# Minibinder design against a Streptomyces HK97 gp10 family phage protein

Target, an HK97 gp10 family phage protein from Streptomyces (possibly a single domain of it): MARRRRSGGRRHPRGGARQSGITVTIEGLPELRQRLRELPTELKAACFRALKESAGAVIDGTKGRVKVDTHNLQNGVKARYENNRVRAEIGWWDRDDRYAIWQEFGTRKMPANPSLGPALEEEKRHLPDRIKREIRRELP

Starting design, a 74-residue minibinder: MSAEEVEELLELVKKALEKVKEEEEDEEEFAERISPPDPSRDYIRVVLDLLDEDNPVVFLSFFILVLRAIKESQ

Predicted starting complex, target first:
């Protein structure tokens, strides 16, 4: 279910064939992931700081893009982080903020006023530099 | 980790990334995986997940950034 959102590639999947119907696998990927996870704790902390900085920038960019009269959306946009992962989720969790969907994509009666999407697009340009900067701070 | 080990690993990760991009013709672009809100959801959220097993392009690209930073410090 969740994977449908990642793509419009649901045209006529060959069952798992698209993912499993291409029998090519990337050998060594689990080992590479493990090697990344074995990096010194200081570097992981640096990467997590960069991620938190990115999440903050997305929040700020979202707040700057929502309409002023949508004060609840400005106050409701948040980031949540997952333990043991370099992962952040940014957006709205409150049911009172569900109308953010209509703001982001518009309706028949209301033109779109995207806020979260553009903030993320802008941040994608900065995340690599944030990661480099935080890692450099941990290295001589 | 020695400079030689960093260089060796960097080349391995680069090759893996090229292979993933070459073989993911039916998969979404990198931008879509760290991508805009989906209107089919009951709520709007975006995800930054640098170690996501379902997003090898993101994972490998992140790994390259880390390795390059380490290499530059040596």
């Amino acid at each position: 279910m969740a994977r449908r959102r990642r793509s419009g590639g649901r045209r006529h999947p060959r069952g798992g064939a698209r993912q499993s119907g291409i029998t090519v696998t990337i050998e060594g990927l689990p080992e590479l992931r493990q090697r990344l996870r074995e990096l010194p704790t200081e570097l992981k902390a640096a990467c997590f700081r960069a991620l938190k900085e990115s999440a903050g920038a997305v929040i700020d960019g979202t707040k700057g893009r929502v309409k002023v009269d949508t004060h609840n959306l400005q106050n409701g946009v948040k980031a949540r982080y997952e333990n043991n992962r370099v992962r952040a989720e940014i957006g709205w969790w409150d049911r009172d903020d569900r109308y953010a969907i209509w703001q982001e994509f518009g309706t028949r009666k209301m033109p779109a006023n995207p806020s979260l999407g553009p903030a993320l697009e802008e941040e994608k340009r900065h995340l690599p530099d944030r990661i480099k900067r935080e890692i450099r701070r941990e290295l001589p | 980790m020695s400079a030689e080990e960093v260089e060796e690993l960097l080349e391995l990760v680069k090759k893996a990334l090229e292979k993933v991009k070459e073989e993911e013709e039916d998969e979404e672009e990198f931008a879509e995986r760290i991508s805009p809100p989906d209107p089919s959801r009951d709520y709007i959220r975006v995800v930054l997940d640098l170690l996501d097993e379902d997003n090898p392009v993101v994972f490998l690209s992140f790994f390259i950034l880390v390795l390059r930073a380490i290499k530059e410090s040596q």

All structures here were computed, and whether a substitution strengthened, weakened or preserved binding was likewise predicted rather than measured.

Round 1. The first substitution, F63L, was predicted to worsen binding relative to the starting design, which served as the baseline. F63, in the binder's second helix, had rested against target L32, R35 and L36. The leucine variant gave no reliable model of the complex, so its contacts could not be read. Leucine is also hydrophobic, which suggested that this patch needed the size or flat face of the ring.

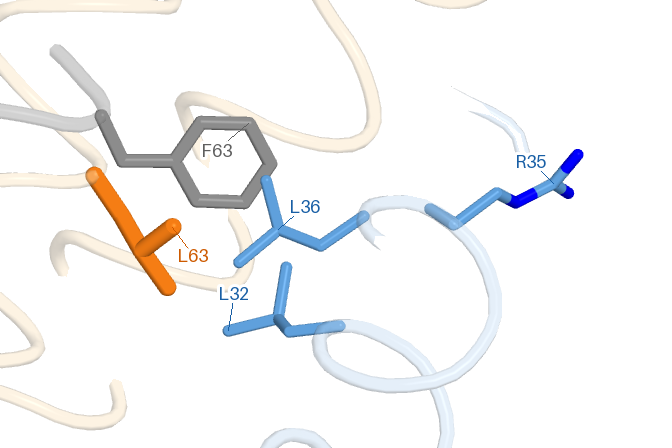
F63L beside target L32, R35 and L36, with the old side chain in gray, the new one in orange and target residues in blue. Here and below, any dashes link polar atoms that lie close in one sampled model; the text counts only contacts that most of the models share.

Round 2. Set against the baseline, P37L came out as equivalent in predicted binding. The proline, in the long loop after the binder's first helix, had touched target F105 and G117. Leucine kept only the F105 contact, while binder P56 picked up target L29. Either nonpolar side chain appeared adequate here, and the substitution was not kept.

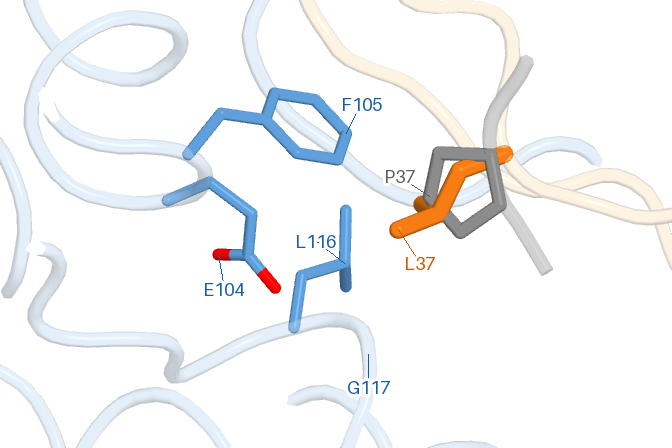
P37L with target E104, F105, L116 and G117.

Round 3. The modelled interaction of the L50D variant lost strength against the baseline. L50 sat just past the binder's strand, where it lay against target V86 and formed a backbone hydrogen bond with it. With aspartate, the binder could not be placed with confidence. A carboxylate is costly to remove from water, and it was probably a poor replacement in this nonpolar contact.

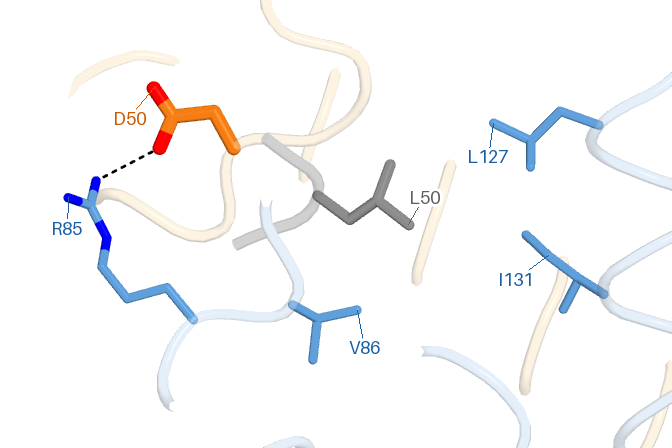
L50D with target R85, V86, L127 and I131.

Round 4. Swapping in L65G left the binder with weaker predicted binding than the baseline. L65, in the second helix, had leaned on target P128, and the glycine variant had no dependable pose. Glycine offers no side chain for packing and tends to destabilize helices, so either effect could have been responsible.

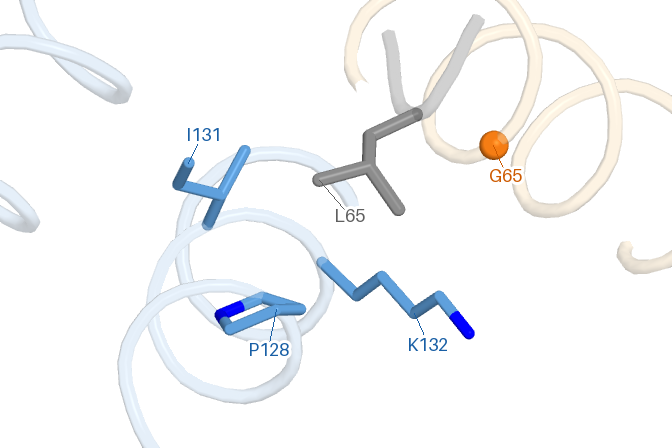
L65G, laid onto the earlier design's pose, with target P128, I131 and K132.

Round 5. Computationally, the binder carrying D26K+V46S bound far less favorably than the baseline. Binder D26, in the long loop, had formed a salt bridge with target R11. V46, in the strand, had paired through its backbone with target I90 and packed its side chain against I90, L116 and L120. No trustworthy pose emerged for the variant. Lysine might have repelled R11, and serine might have left the hydrophobic patch poorly filled, but neither substitution was tested alone.

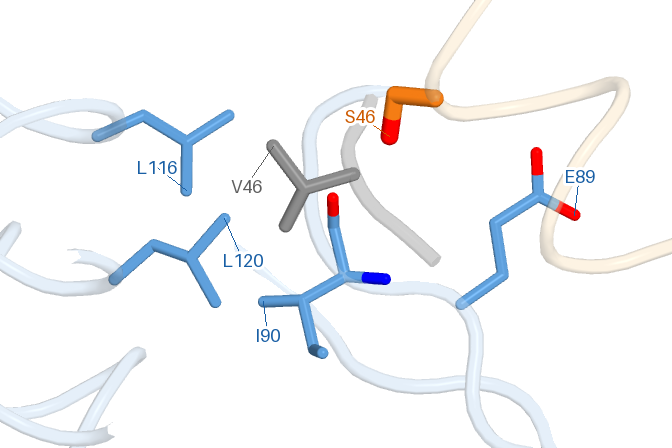
V46S, laid onto the earlier design's pose, with target E89, I90, L116 and L120.

Round 6. The P39D+R68E variant was predicted to bind the target far better than the baseline. In the binder's loop, P39 had touched target F105, whereas D39 found no lasting partner. In the second helix, R68 had lacked a steady contact, whereas E68 formed a salt bridge with target K132. The pose also moved: binder Y43 settled against target W92, W93 and D94, while binder L9, V13 and I34 lost their contacts with target R35, L32 and L120, respectively.

Placing a negative charge beside K132 was a plausible benefit, but so was a rearrangement of the loop once the proline was gone, and the credit could not be divided. Both substitutions were carried into the new baseline.

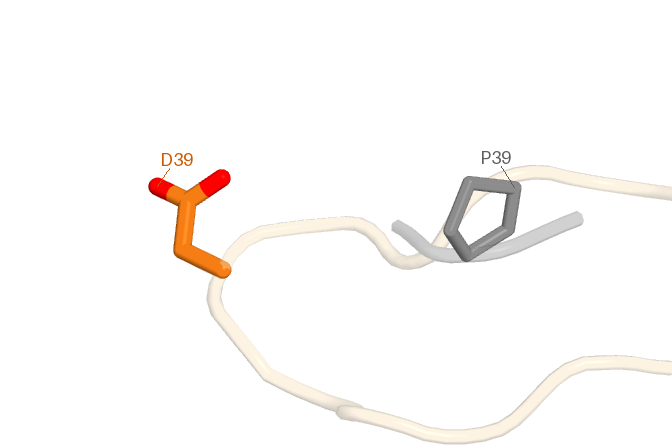
P39D, with the old binder laid onto the new pose and no target residue close enough to be drawn.

Round 7. Next came I44Y, which was expected to worsen binding relative to the updated baseline. I44, just before the binder's strand, had nestled among target W92, A100, I101, E104 and F105. Tyrosine kept all but A100, reached L116 and made a backbone hydrogen bond with W92. Elsewhere, binder F30, L48 and F59 lost touch with target I131, S54 and L32, respectively, although other contacts formed. The local contacts did not explain the decline; the larger ring may have fitted at some cost to the rest of the interface.

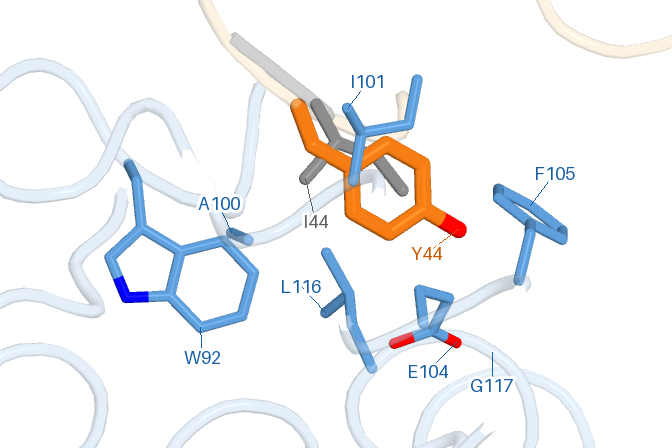
I44Y with target W92, A100, I101, E104, F105, L116 and G117.

Round 8. Compared with the baseline, E72F was far worse in predicted binding. E72, near the end of the binder's second helix, had formed salt bridges with target K132 and R136. Phenylalanine could only lie against R136, and binder K19 and V20 also came away from target I26. This basic stretch of the target seemed to need an opposite charge more than extra hydrophobic surface.

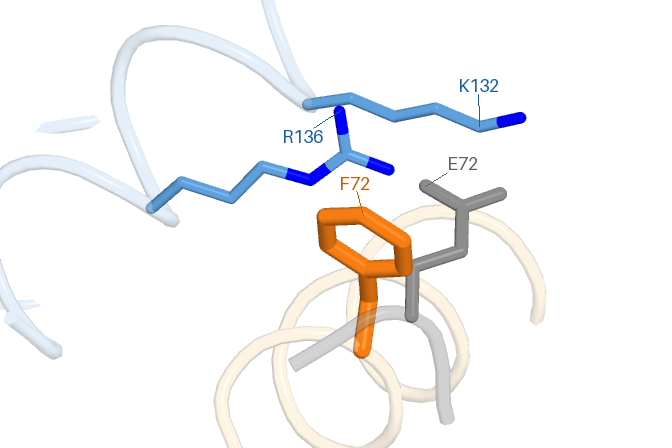
E72F with target K132 and R136.

Round 9. The predicted interaction of the L65V variant gained strength over the baseline. Valine touched the same target residues as leucine had: P128, I131 and K132. The pose shifted, however, so that binder V20 met target L29, binder R45 formed a salt bridge with target E89, and binder F30 moved from target I131 to P128. Since the partners of position 65 were unchanged, the cause was uncertain. Taken with round 4, the result suggested that a side chain was needed here but that a shorter one let the helix sit better. L65V joined the baseline.

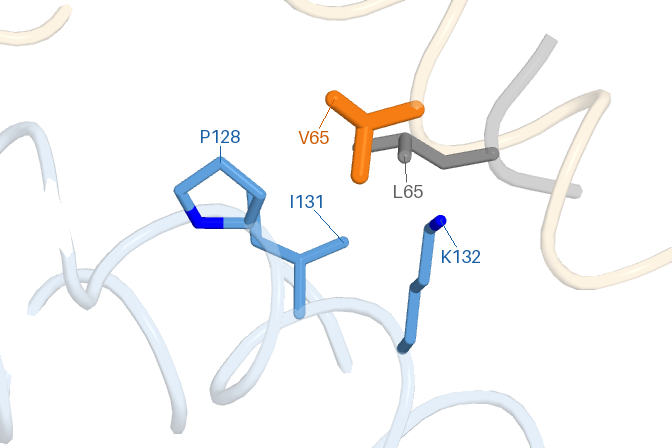
L65V with target P128, I131 and K132.

Round 10. With F62L swapped in, the binder was predicted to be far weaker than the baseline. F62, in the second helix, had spanned target L51, L127 and I131, while leucine reached only I131. The binder's loop also lost the contact of A31 with target L120 and the salt bridge of R33 with target E121. The ring had probably filled a hydrophobic space between two target helices that leucine was too small to bridge.

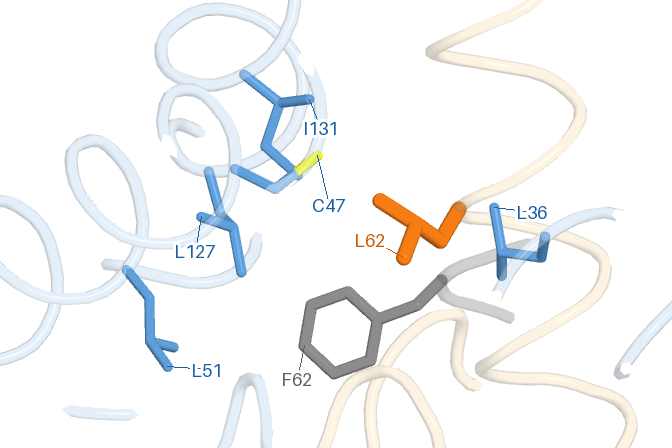
F62L with target L36, C47, L51, L127 and I131.

Round 11. In the computed comparison, the binder carrying R45Y bound less favorably than the baseline. R45, in the strand, had packed along target E89, I90 and W93, with a salt bridge to E89 and a hydrogen bond to the backbone of W92. Tyrosine still touched E89 and W93 but made neither polar interaction, and the pose shifted. Arginine likely suited the site because it combined a long packing surface with a charged, hydrogen-bonding tip.

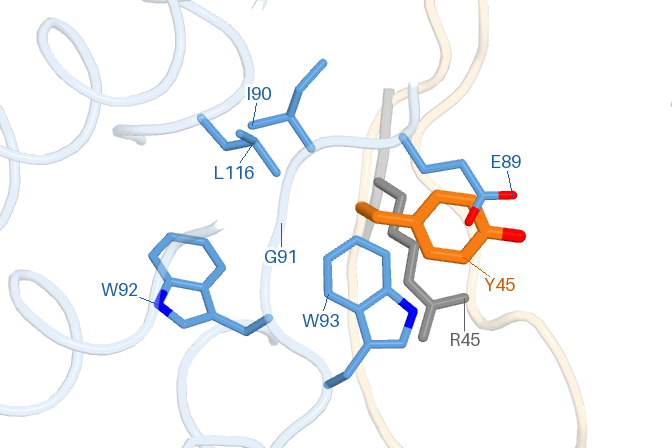
R45Y with target E89, I90, G91, W92, W93 and L116.

Round 12. The K19Q+V65T variant was modelled as binding the target far worse than the baseline. K19, in the binder's first helix, had no stable contact at this stage, whereas glutamine touched target T25 and I26 and hydrogen-bonded to the T25 backbone. T65 kept valine's partners, target P128, I131 and K132. The pose moved, separating binder V20 from target L29 and breaking the salt bridge between binder R33 and target E121. Threonine resembles valine in shape, but its hydroxyl may have been unwelcome on a largely nonpolar surface. An effect of K19Q could not be excluded.

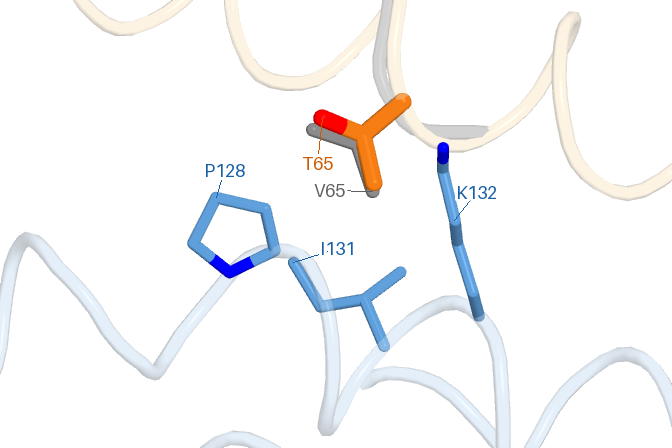
V65T, with the old binder laid onto the new pose, beside target P128, I131 and K132.

Round 13. The following substitution, L50E, was predicted to worsen binding greatly. In the baseline, binder L50 packed against target L36, C47 and V86. Glutamate retained the V86 contact and its backbone hydrogen bond and reached L127, but it lost L36 and C47. The pose shifted, and the salt bridge between binder E28 and target K124 disappeared. Both acidic residues tried here had now fared poorly, which pointed to a hydrophobic pocket where backbone pairing alone was not enough.

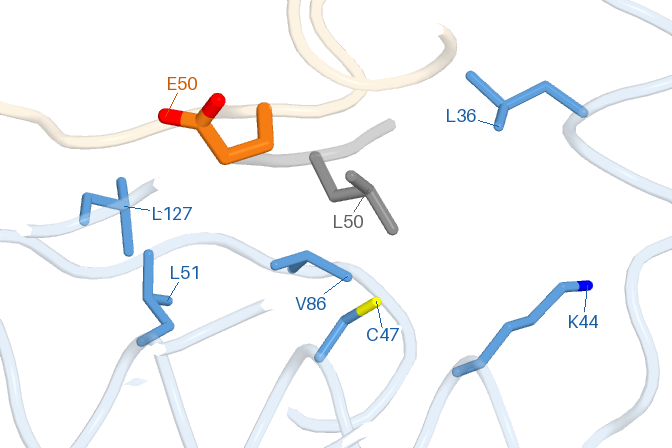
L50E with target L36, K44, C47, L51, V86 and L127.

Round 14. Tried on the baseline that now included V65, I44Y came out worse in predicted binding. Isoleucine had contacted target W92, A100, E104, F105 and L116. Tyrosine kept all of these and added I101, a hydrogen bond to E104 and a backbone hydrogen bond with W92. Meanwhile the pose changed, and the binder's loop lost the contacts of E28 with target K124 and A31 with target L120. As in round 7, a well-connected tyrosine did not improve the whole, perhaps because its bulk displaced other parts of the binder.

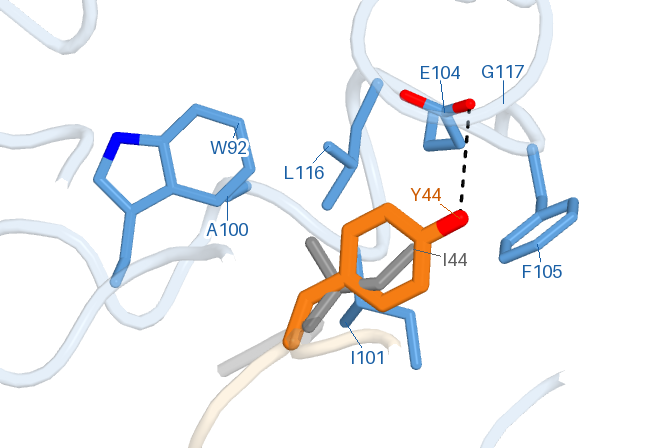
I44Y with target W92, A100, I101, E104, F105, L116 and G117.

Round 15. The computed interaction of the I44Y+R45L variant lost strength against the baseline. Y44 exchanged target A100 for I101 and again made the backbone hydrogen bond with W92. L45 touched target G91 and W93 but lacked arginine's salt bridge with E89 and its hydrogen bond to the W92 backbone. The pose shifted, and binder D42 lost a salt bridge with target R98. Since I44Y was already unfavorable alone, the effect of R45L remained unclear, though the result was consistent with round 11.

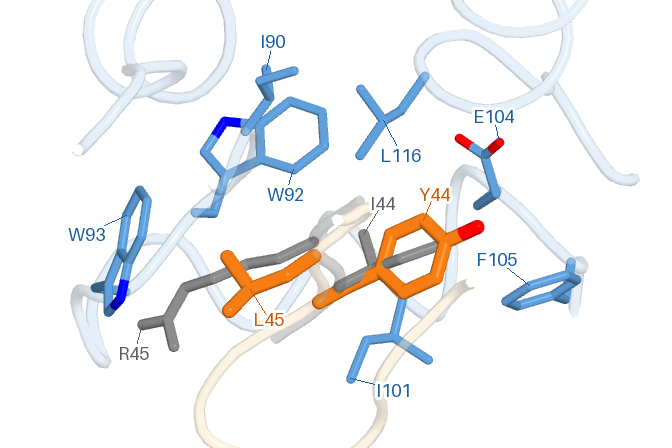
I44Y+R45L with target I90, W92, W93, I101, E104, F105 and L116.

Round 16. Swapping in I44W gave a binder predicted to be weaker than the baseline. Tryptophan kept isoleucine's partners, added target I101, and formed hydrogen bonds with E104 and the W92 backbone. The pose again moved, taking binder V20 off target L29 and binder E28 away from target K124. The similar outcomes for tyrosine and tryptophan suggested that this pocket suited a compact aliphatic side chain, even though rings made additional contacts.

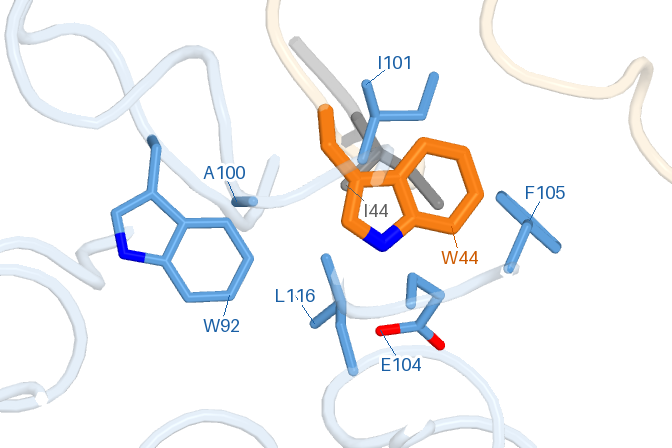
I44W with target W92, A100, I101, E104, F105 and L116.

Round 17. Computationally, the binder carrying E24F bound more favorably than the baseline. E24, just after the first helix, had made no persistent contact, whereas phenylalanine lay against target A17 and R18. Further along the loop, binder A31 gained a backbone hydrogen bond to target K124, and binder I34 reached target E104 and F105. Binder R33 lost its salt bridge with target E121 but also left the like-charged K124. An aromatic ring can pack against both alanine and arginine, so F24 may have given the loop an extra anchor. It was kept in the baseline.

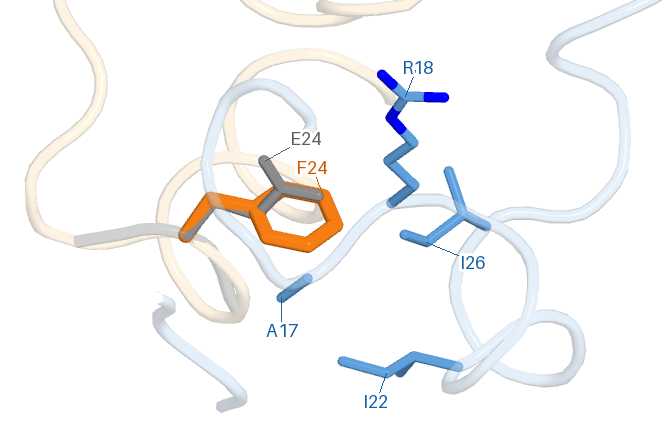
E24F, with the old binder laid onto the new pose, beside target A17, R18, I22 and I26.

Round 18. The Y43S+V47T variant was expected to bind the target far worse than the baseline. Y43, in the binder's loop, had lain against target W92, W93, D94, R95 and R98 and hydrogen-bonded to R98. Serine retained only W92 and made a hydrogen bond to the backbone of target D97. In the strand, T47 touched target R87 just as valine had. The loss of tyrosine's broad surface was the likelier cause, but the substitutions were not separated.

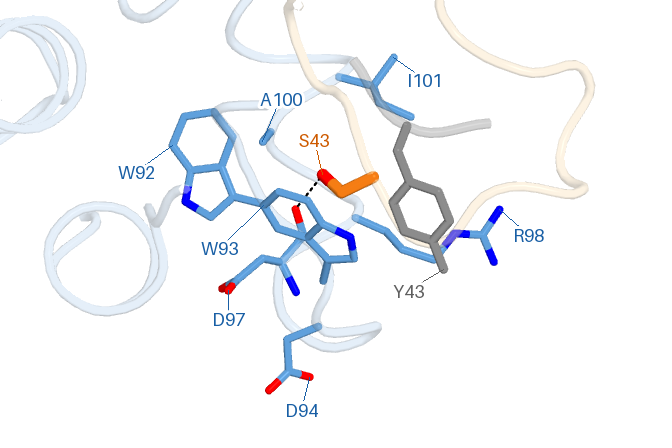
Y43S with target W92, W93, D94, D97, R98, A100 and I101.

The best design overall was the round 17 variant, carrying E24F+P39D+L65V+R68E. It had a confidently modelled interface and was predicted to bind far better than the starting design.

Final design: MSAEEVEELLELVKKALEKVKEEFEDEEEFAERISPPDDSRDYIRVVLDLLDEDNPVVFLSFFIVVLEAIKESQ

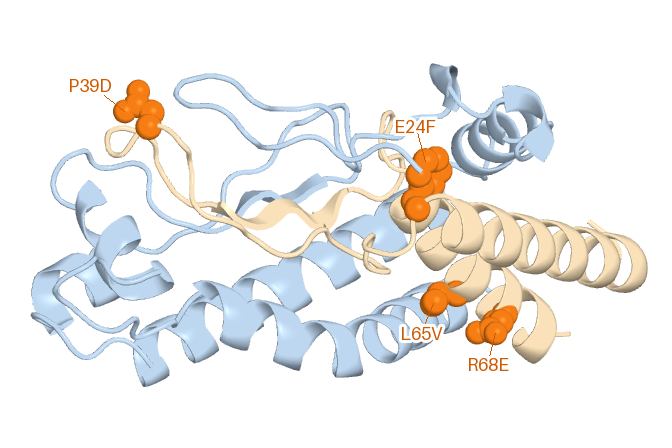
The whole final complex, with the target in pale blue, the binder in pale orange and the side chains that differ from the start as orange spheres.

The predictions favored a binder whose strand paired with the target's backbone at I90 and A88, continuing to V86, with hydrophobic side chains anchoring it. Binder V46 and L48 packed against target I90 in the final model, while L50 sat against target L36, C47 and V86 and was poorly replaced by either acid. Near the start of the strand, the preferred arrangement was a broad aromatic residue at 43, compact isoleucine at 44 and arginine at 45, facing target E89. The evidence for 43 and 46 came only from paired substitutions, and L48 was never varied.

On the second helix, the predictions favored phenylalanine at 62, against target L51, L127 and I131, and at 63, against target R35 and L36. Position 65 did best with a small hydrophobic side chain. Glutamates at 68 and 72 complemented target K132, although E68 was only ever introduced together with D39. In the long loop, phenylalanine at 24 made use of target A17 and R18, and position 37 accepted either proline or leucine.

The changes to avoid, on these predictions, were negative charge at 50, leucine at 62 or 63, glycine at 65, large rings at 44, and aromatic replacements for the charged residues at 45 and 72. Extra contacts at a single position were an unreliable guide when the rest of the binder lost contacts of its own.